# An antibody against a tyrosine-bearing face of carbon monoxide dehydrogenase

A tyrosine lies among charged side chains on a patch of strands and loops in carbon monoxide dehydrogenase from Bacillales. That patch was the site for an antibody Fv.

Target sequence, possibly a single domain: MKLNGAAKFNVDVNKIWDSLHDEEILQKVIPGCQQLTLNENGEYDVILKLGVAAVKGEYIGKVRLEDIDKPNYYILHVEGSGNPGHVAAKMDCHLSQIDSGCSLKWQCDAVVGGTIASVGNRVLSGVAKFLADKFFKDIQKTIKTSV

Starting antibody: VH: DVQLQESGPSLVKPSQTLSLTCSVTGDSVTSDAWSWIRKFPGNRLEYMGFVDKFGDAFYNPSLKSRISITRDTSKNQYYLDLNSVTTEDTATYYCANRSFDYWGQGTLVTVSA VL: DIVLTQSPATLSVTPGNSVSLSCRASQSIGDGLHWYQQKSHESPRLLIKYADELESGIPSRFSGSGSGTDFTLSINSVETEDFGMYFCQQSLEGPRTFGGGTKLEIK

Predicted structure:
Amino acid sequence: MKLNGAAKFNVDVNKIWDSLHDEEILQKVIPGCQQLTLNENGEYDVILKLGVAAVKGEYIGKVRLEDIDKPNYYILHVEGSGNPGHVAAKMDCHLSQIDSGCSLKWQCDAVVGGTIASVGNRVLSGVAKFLADKFFKDIQKTIKTSV
Amino acid sequence: DVQLQESGPSLVKPSQTLSLTCSVTGDSVTSDAWSWIRKFPGNRLEYMGFVDKFGDAFYNPSLKSRISITRDTSKNQYYLDLNSVTTEDTATYYCANRSFDYWGQGTLVTVSA
Amino acid sequence: DIVLTQSPATLSVTPGNSVSLSCRASQSIGDGLHWYQQKSHESPRLLIKYADELESGIPSRFSGSGSGTDFTLSINSVETEDFGMYFCQQSLEGPRTFGGGTKLEIK
């Protein structure tokens, strides 16, 4: 399943970058995040509890970064599994400085299996886009309340 | 099924621009990120940069003032331009996808007067 | 830039024996380390991705291990087709970088 999106922020690109790589901020803004910890392999171990009906459940996941080019680019590799199913995803993120702040573009390739795969790619893509939009909205909200 | 093929000159004079083409078959140039790598005499490999899925390029800082990587979605190709070459730019040039599991055959470019 | 140091520079081995090749990173790269084989007049061939994942079509005598800064490529029972150059490459931080290589040659 392939999907993409964009976000615009009223703060400069370095501020967005720092927030996307701040564990305390990420734990607060990742939808359903119960735990986010950096392990000895340089990967993040994540526990999620999602309430969105199509994907509702608890998930244990790993997140790995790749091709980090601060403040403009990185790849996110996500693996997650729980009773509802499993996902493997690869997300390209490109951040640009613009006159009004920061523009972020993302593309995601994901493979979904288990019970949640029967929901279908259209519904899963809608949920994924909803969760991504919420994440970026909450990132900007958190930055504006932190001076 | 993805195949990459480099094409361009094998000889370039100092101070000129080295221009290479990579033709991609079996996949769309917009579905992956595409890289240029070169191998110097003496077996040293250098990653030069890539063009991402959005068509934006990212370069090795050592080449930043001289390098351009672009793509043409209608021809399913991407390109390397390296300006102001010297004999130190003599190398075998490879195109490759992001994960480096598909490589072109390589093309030797000699920079000589 | 992240520097990858490969050792030894040259490794002589009798076919049938096993070898280990070392790659050390100047800073932690997690598991973002990949191994390539390159024979004369050929393009690099991916062997191992993400430290220990064997690429499809690569013989099971090849294996990788390590994380952080210290990585090893192992070849169990070297065959004559295995002689050539071996490179490690990191993908955690841009620019991607390669090690200087290890030449595997017949003893």
């Amino acid at each position: 399943m392939k999907l993409n999106g964009a976000a615009k922020f009223n703060v400069d690109v370095n501020k967005i970058w720092d927030s996307l790589h701040d564990e305390e901020i990420l734990q607060k803004v990742i939808p359903g995040c119960q735990q986010l910890t950096l392990n000895e392999n340089g990967e993040y171990d994540v526990i999620l509890k999602l309430g969105v009906a199509a994907v509702k459940g608890e998930y244990i996941g790993k997140v790995r970064l790749e091709d980090i080019d601060k403040p403009n680019y990185y790849i996110l590799h996500v693996e997650g599994s729980g009773n509802p199913g499993h996902v493997a995803a690869k997300m390209d993120c490109h951040l640009s400085q613009i006159d009004s702040g920061c523009s972020l573009k993302w593309q995601c390739d994901a493979v979904v299996g288990g019970t949640i795969a029967s929901v279908g790619n259209r519904v899963l893509s809608g949920v994924a886009k909803f969760l991504a939009d919420k994440f970026f909205k909450d990132i900007q909200k958190t930055i504006k309340t932190s001076v | 099924d993805v195949q990459l093929q480099e094409s361009g000159p094998s000889l370039v004079k100092p101070s000129q621009t080295l221009s290479l083409t990579c033709s991609v078959t079996g996949d769309s140039v917009t579905s992956d990120a595409w890289s240029w790598i070169r191998k110097f005499p003496g077996n040293r490999l250098e990653y030069m940069g890539f063009v991402d899925k959005f068509g934006d390029a990212f370069y090795n800082p050592s080449l930043k003032s001289r390098i351009s990587i672009t793509r043409d979605t209608s021809k399913n190709q991407y390109y390397l331009d390296l300006n102001s070459v010297t004999t130190e730019d003599t190398a075998t040039y490879y195109c490759a996808n992001r994960s480096f599991d598909y490589w072109g055959q390589g093309t030797l470019v000699t920079v000589s007067a | 830039d992240i520097v990858l140091t490969q050792s030894p520079a040259t490794l002589s081995v009798t076919p049938g024996n096993s070898v280990s090749l070392s790659c050390r990173a100047s800073q932690s790269i997690g598991d973002g380390l990949h191994w390539y084989q390159q024979k004369s007049h050929e393009s690099p061939r991916l062997l191992i991705k993400y430290a220990d994942e064997l690429e499809s079509g690569i013989p099971s005598r090849f294996s990788g291990s390590g994380s952080g800064t210290d990585f090893t490529l192992s070849i169990n029972s070297v065959e004559t087709e295995d002689f050539g150059m071996y490179f490690c490459q990191q993908s955690l931080e841009g620019p991607r970088t390669f090690g200087g290589g290890t030449k595997l040659e017949i003893k």

Nothing was measured at the bench: all structures and outcomes here were computed. Antibody residues are marked HC (heavy chain) or LC (light chain) and numbered sequentially along each chain; unmarked residues, such as that tyrosine, Y73, are the target's. Each variant was built from and compared with the incumbent, the best design so far.

## LC D31S + L92R + E93G

LC D31S + L92R + E93G was predicted to impair binding and was discarded. In CDR-L1, serine hydrogen-bonded to E43, removing a like-charge encounter but forfeiting the salt bridge to R64. In CDR-L3, arginine kept the backbone hydrogen bonds to D67 and I68 and reached the G42 backbone, while glycine stayed peripheral. HC K53 also lost its bridge to D92, so forfeited charge pairs may have outweighed the gains.

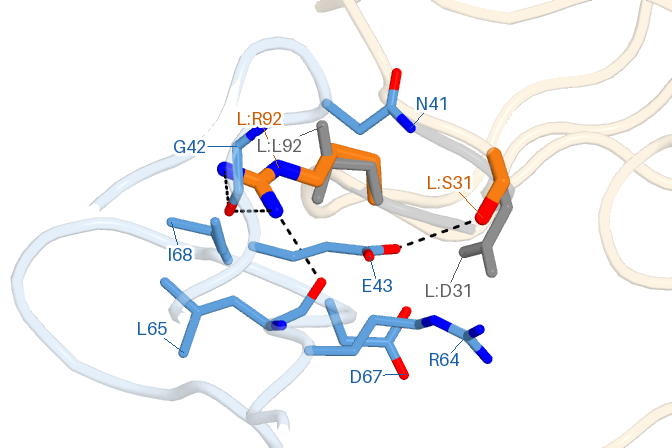
LC L92R and D31S near target E43, R64, D67 and I68, with old side chains gray, new ones orange and target residues blue. The close-ups each come from a single predicted structure, whose polar contacts are dashed; only those that persist from model to model count as bonds in the text.

## HC K53Y

With HC K53Y, computed binding went up, giving a new incumbent. The CDR-H2 lysine had formed salt bridges with D92 and D109; tyrosine gave these up but still lay against D92 and Q107. Presumably a flexible charge gained too little here to repay the cost of shedding its water.

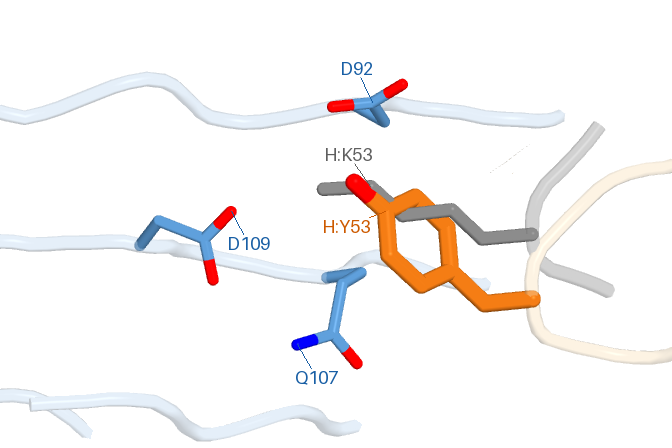
HC K53Y beside target D92, Q107 and D109.

## HC S31R + F54N

Computed binding went down with HC S31R + F54N, and the incumbent stayed. In CDR-H1, arginine replaced a hydrogen bond involving the backbone at K2 with an encounter between positive charges. In CDR-H2, phenylalanine had covered N4, K105 and W106, whereas asparagine only grazed Q107. Either repulsion or lost packing could account for the decline.

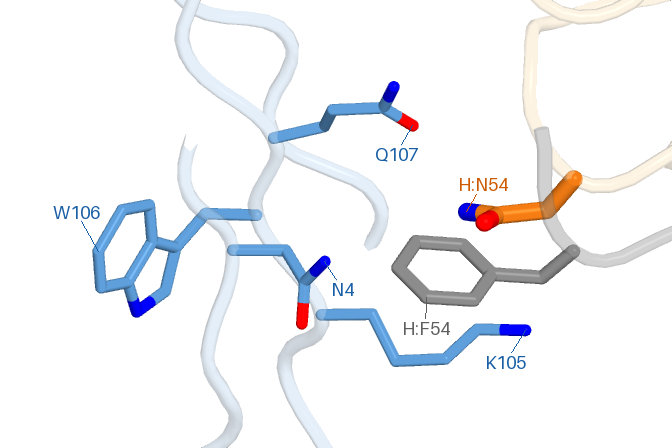
HC F54N with target N4, K105, W106 and Q107.

## HC R98S + LC R96Y

HC R98S + LC R96Y was predicted to impair binding severely and was dropped. These arginines, in CDR-H3 and CDR-L3, had paired with D92 and D67 respectively. Without them the antibody could not be placed reliably, suggesting that at least one helped anchor it to the target's acids.

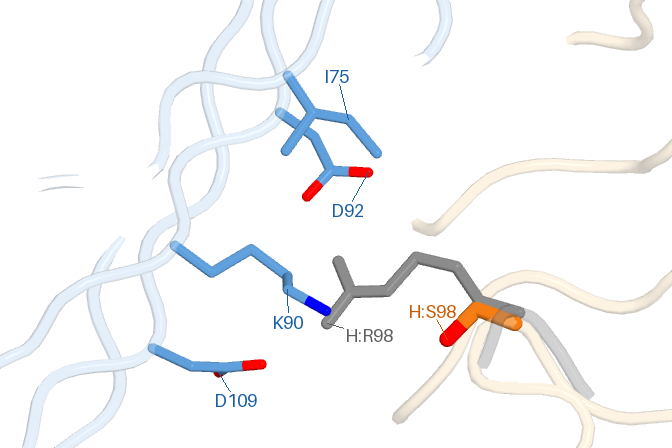
HC R98S near target I75, K90 and D92, with the variant superimposed on the earlier design's pose.

## HC F50H + LC D31E + G94R

The variant HC F50H + LC D31E + G94R lowered computed binding and was set aside. Arginine in CDR-L3 gained a salt bridge to D69. However, histidine in CDR-H2 lost the phenylalanine's contact with Y73, and glutamate in CDR-L1 lost R64 while remaining near E43. HC F58 also left Y73, so uncovering the tyrosine plausibly contributed.

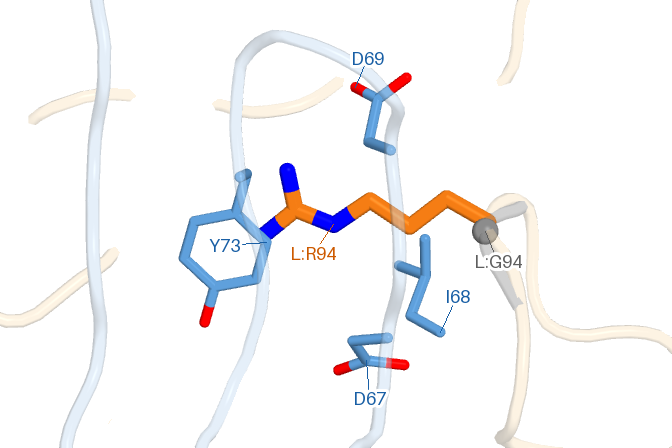
LC G94R beside target D67, I68, D69 and Y73.

## HC F58Y

HC F58Y was predicted to impair binding, leaving the incumbent in place. The CDR-H2 ring still touched Y73 and H94, and tyrosine added a hydrogen bond to H94. Elsewhere, LC R96 lost some packing against D67. These contacts do not clearly explain the result.

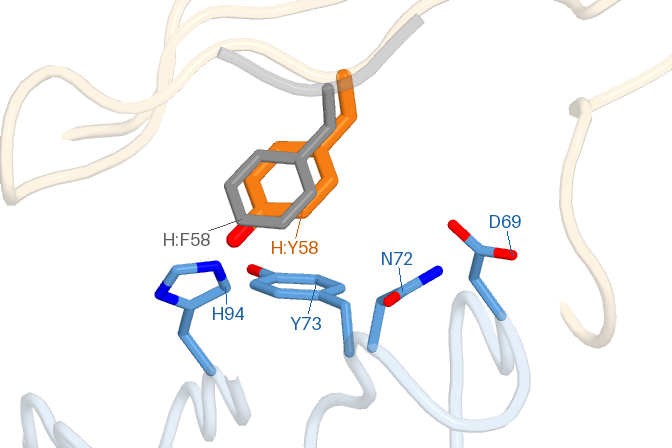
HC F58Y with target Y73 and H94.

## HC Y53I + F100K + LC E93Q

Computed binding rose with HC Y53I + F100K + LC E93Q, which became the incumbent. Isoleucine preserved the contacts with D92 and Q107, glutamine settled against I68, and HC position 100 in CDR-H3 made no lasting target contact before or after. Salt bridges formed from HC D32 to K90 and from LC E53 to R64, although HC R98 lost D92. Removing an acid near D67 may have helped, but no swap was tested alone.

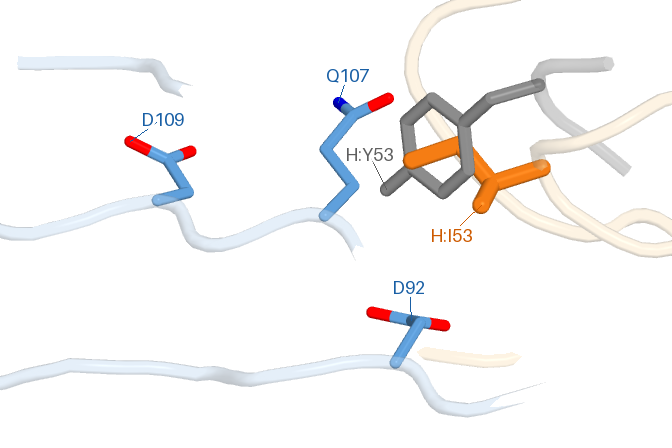
HC Y53I beside target D92, Q107 and D109.

## HC D52S + LC S91T

HC D52S + LC S91T was predicted to improve binding and was carried forward. Serine in CDR-H2 still touched Y73, and threonine in CDR-L3 retained the hydrogen bonds to E66 and the D67 backbone. The visible gain was at HC R98, which hydrogen-bonded to Y73, rested against I75 and recovered D92. The swaps may have helped indirectly, by seating that arginine better.

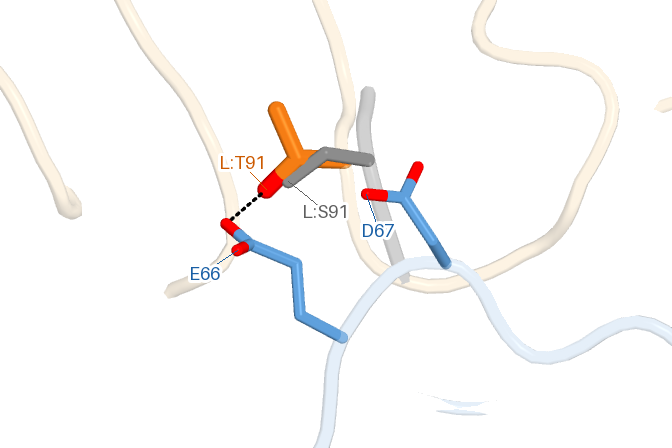
LC S91T with target E66 and D67.

## HC S52N + LC T91K + G94I

Under HC S52N + LC T91K + G94I, computed binding fell, and the variant was abandoned. Asparagine kept the Y73 contact, and isoleucine added contacts with D67 and D69. Lysine, despite its complementary charge, lost the threonine's packing and hydrogen bond with E66, and LC R96 lost its bridge to that acid. A short hydroxyl side chain probably fitted better there.

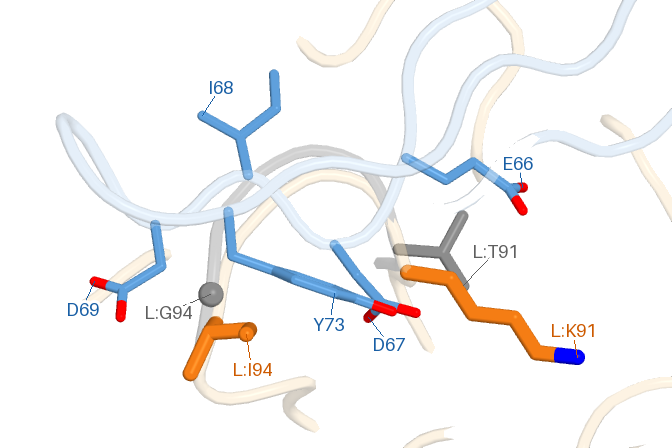
LC G94I and T91K near target E66, D67, I68 and D69.

## HC D56E + F58Y

HC D56E + F58Y left computed binding about level and was not adopted. In CDR-H2, glutamate still touched H94 but lost the aspartate's hydrogen bond to it and the salt bridge to K105. Tyrosine hydrogen-bonded to H94 instead and reached D69. Its earlier penalty did not recur in this different setting.

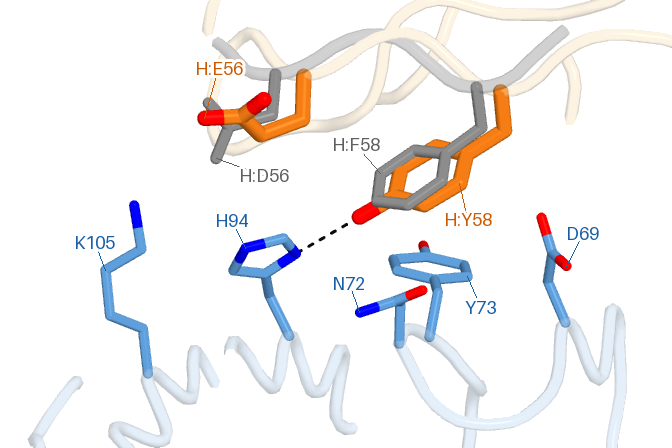
HC F58Y and D56E with target D69, Y73, H94 and K105.

## HC D56E + LC G30K + D31E

The predicted effect of HC D56E + LC G30K + D31E was to impair binding, so the incumbent stood. HC E56 kept the aspartate's interactions this time. In CDR-L1, lysine touched G42, while glutamate retained R64 but lost a backbone hydrogen bond to N41 and pressed against E43. Crowding like charges may have been costly, as might losing glycine's flexibility.

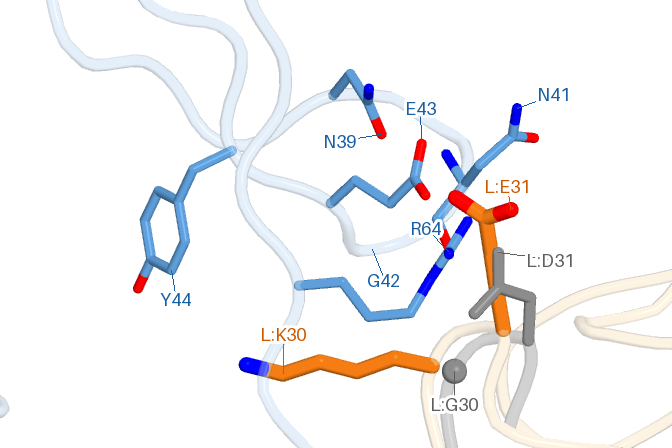
LC D31E and G30K near target N41, G42, E43 and R64.

## HC S31D + R98T + LC L92D

Computed binding dropped steeply with HC S31D + R98T + LC L92D, which was rejected; no dependable complex emerged. HC S31 had only brushed K2, but HC R98 had engaged D67, D92, Y73 and I75, and LC L92 had nestled against L65 and I68. Losing that arginine while adding acids opposite an acid-rich surface was the likely problem.

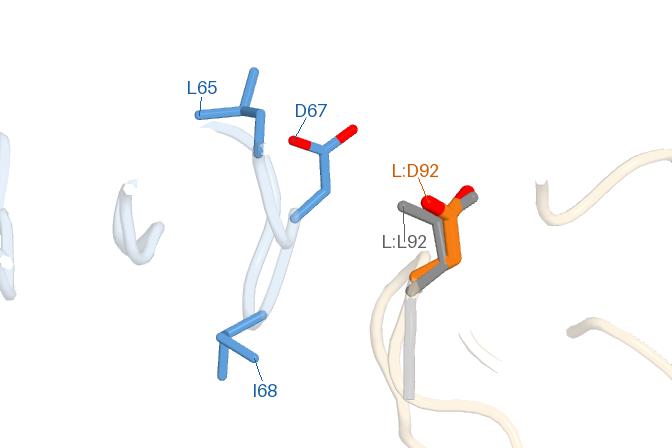
LC L92D beside target L65, D67 and I68.

## HC D56E

On its own, HC D56E made no appreciable difference to computed binding and was not kept. Glutamate stayed against H94 without the hydrogen bond or the K105 salt bridge, implying that these interactions contributed little on balance.

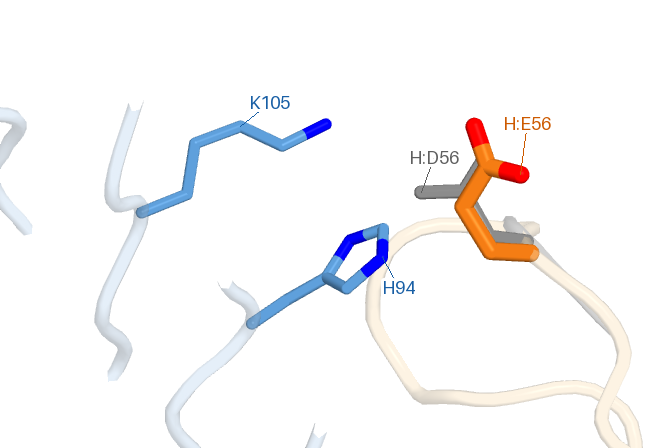
HC D56E with target H94 and K105.

## HC F54I + D56E + LC L92R

HC F54I + D56E + LC L92R sent computed binding down and was passed over. Isoleucine kept H94 and Q107 but lost the ring's contacts with D92, K105 and W106, and glutamate scarcely reached H94. Arginine traded leucine's packing against L65 for hydrogen bonds to the G42 and L65 backbones, while HC R98 lost I75 and D92. Since HC D56E alone was neutral, suspicion fell on the other swaps.

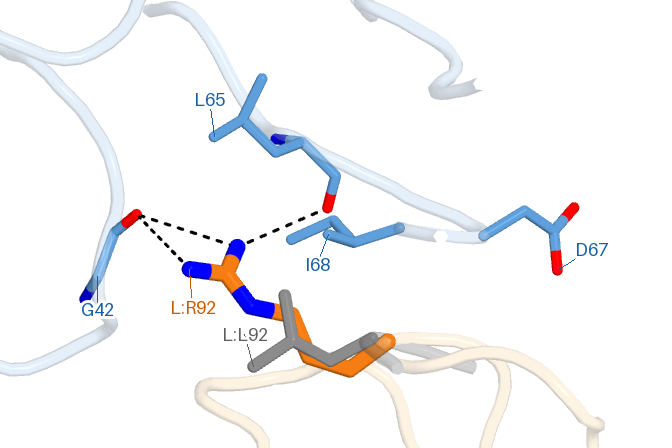
LC L92R near target G42, L65, D67 and I68.

## LC G94I

With LC G94I, computed binding held roughly steady, and the incumbent remained. Isoleucine kept the backbone hydrogen bond to I68 and touched D67 and D69, which offer little to a nonpolar group. This suggested that the earlier decline with this swap came from HC S52N or LC T91K.

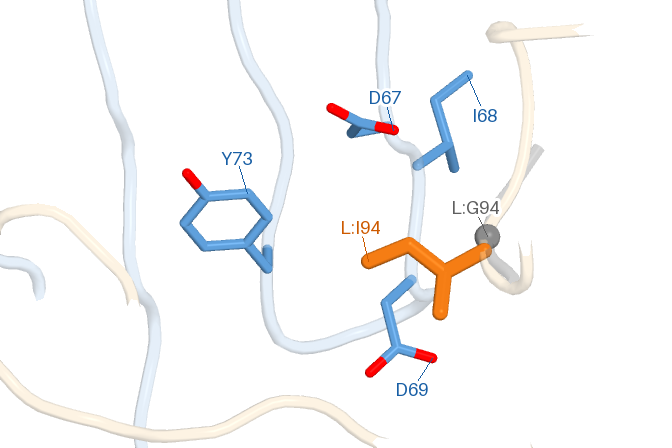
LC G94I beside target D67, I68 and D69.

## HC F58D + LC Y50L

HC F58D + LC Y50L was predicted to impair binding greatly and was discarded. Aspartate touched N72 and hydrogen-bonded to H94 but left Y73. In CDR-L2, leucine lost the tyrosine's contacts with R64 and E66. The LC salt bridges to R64 and the HC R98 hydrogen bond to Y73 also vanished, suggesting that one or both rings had supported neighbouring interactions.

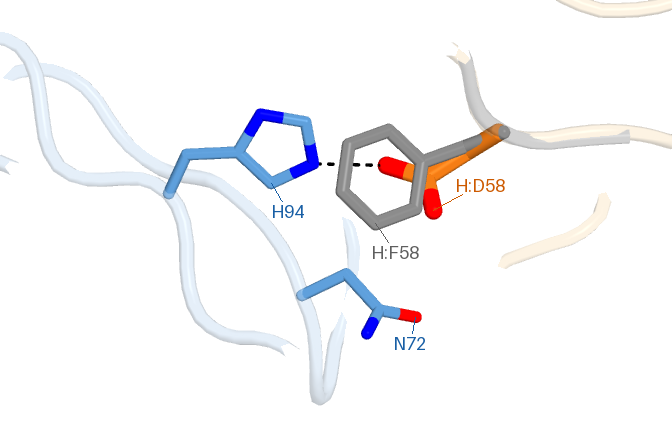
HC F58D near target N72 and H94, with the old binder superimposed on the new pose.

## What the predictions favor

The best design carried HC D52S + K53I + F100K and LC S91T + E93Q. Its computed binding was far above the start's, and its interface was modelled with confidence.

Final antibody: VH: DVQLQESGPSLVKPSQTLSLTCSVTGDSVTSDAWSWIRKFPGNRLEYMGFVSIFGDAFYNPSLKSRISITRDTSKNQYYLDLNSVTTEDTATYYCANRSKDYWGQGTLVTVSA VL: DIVLTQSPATLSVTPGNSVSLSCRASQSIGDGLHWYQQKSHESPRLLIKYADELESGIPSRFSGSGSGTDFTLSINSVETEDFGMYFCQQTLQGPRTFGGGTKLEIK

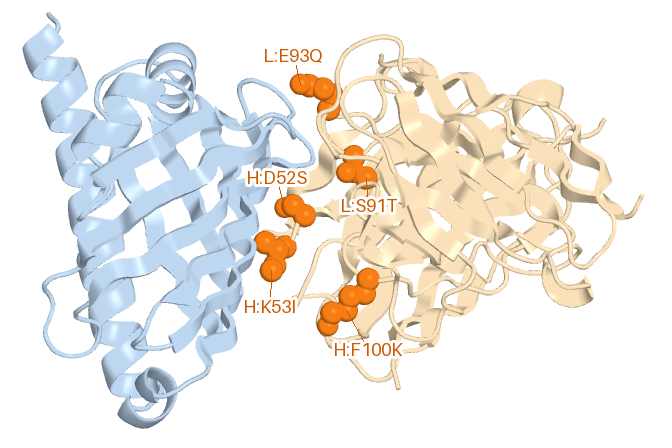
The whole final complex, with the target pale blue, the antibody pale orange and side chains that differ from the start as orange spheres.

Most swaps came in groups, so these preferences are largely inferred. The predictions favored aromatic cover: HC F50 and F58 against Y73, HC F54 across H94 and K105 to Q107, and LC Y50 over R64 and E66. They favored arginines at HC 98 and LC 96, facing E66, D67 and D92, and acids at HC 32, LC 31 and LC 53, facing K90 and R64.

Uncharged side chains suited other positions: isoleucine or tyrosine at HC 53, serine at HC 52, threonine at LC 91, leucine at LC 92 and glutamine at LC 93. CDR-L3 held D67 and I68 through its backbone, while HC 56 and LC 94 tolerated glutamate and isoleucine respectively.

The predictions argued against removing the arginines or rings, crowding like charges near K2 or E43, and trusting an added hydrogen bond or salt bridge to make up for lost packing.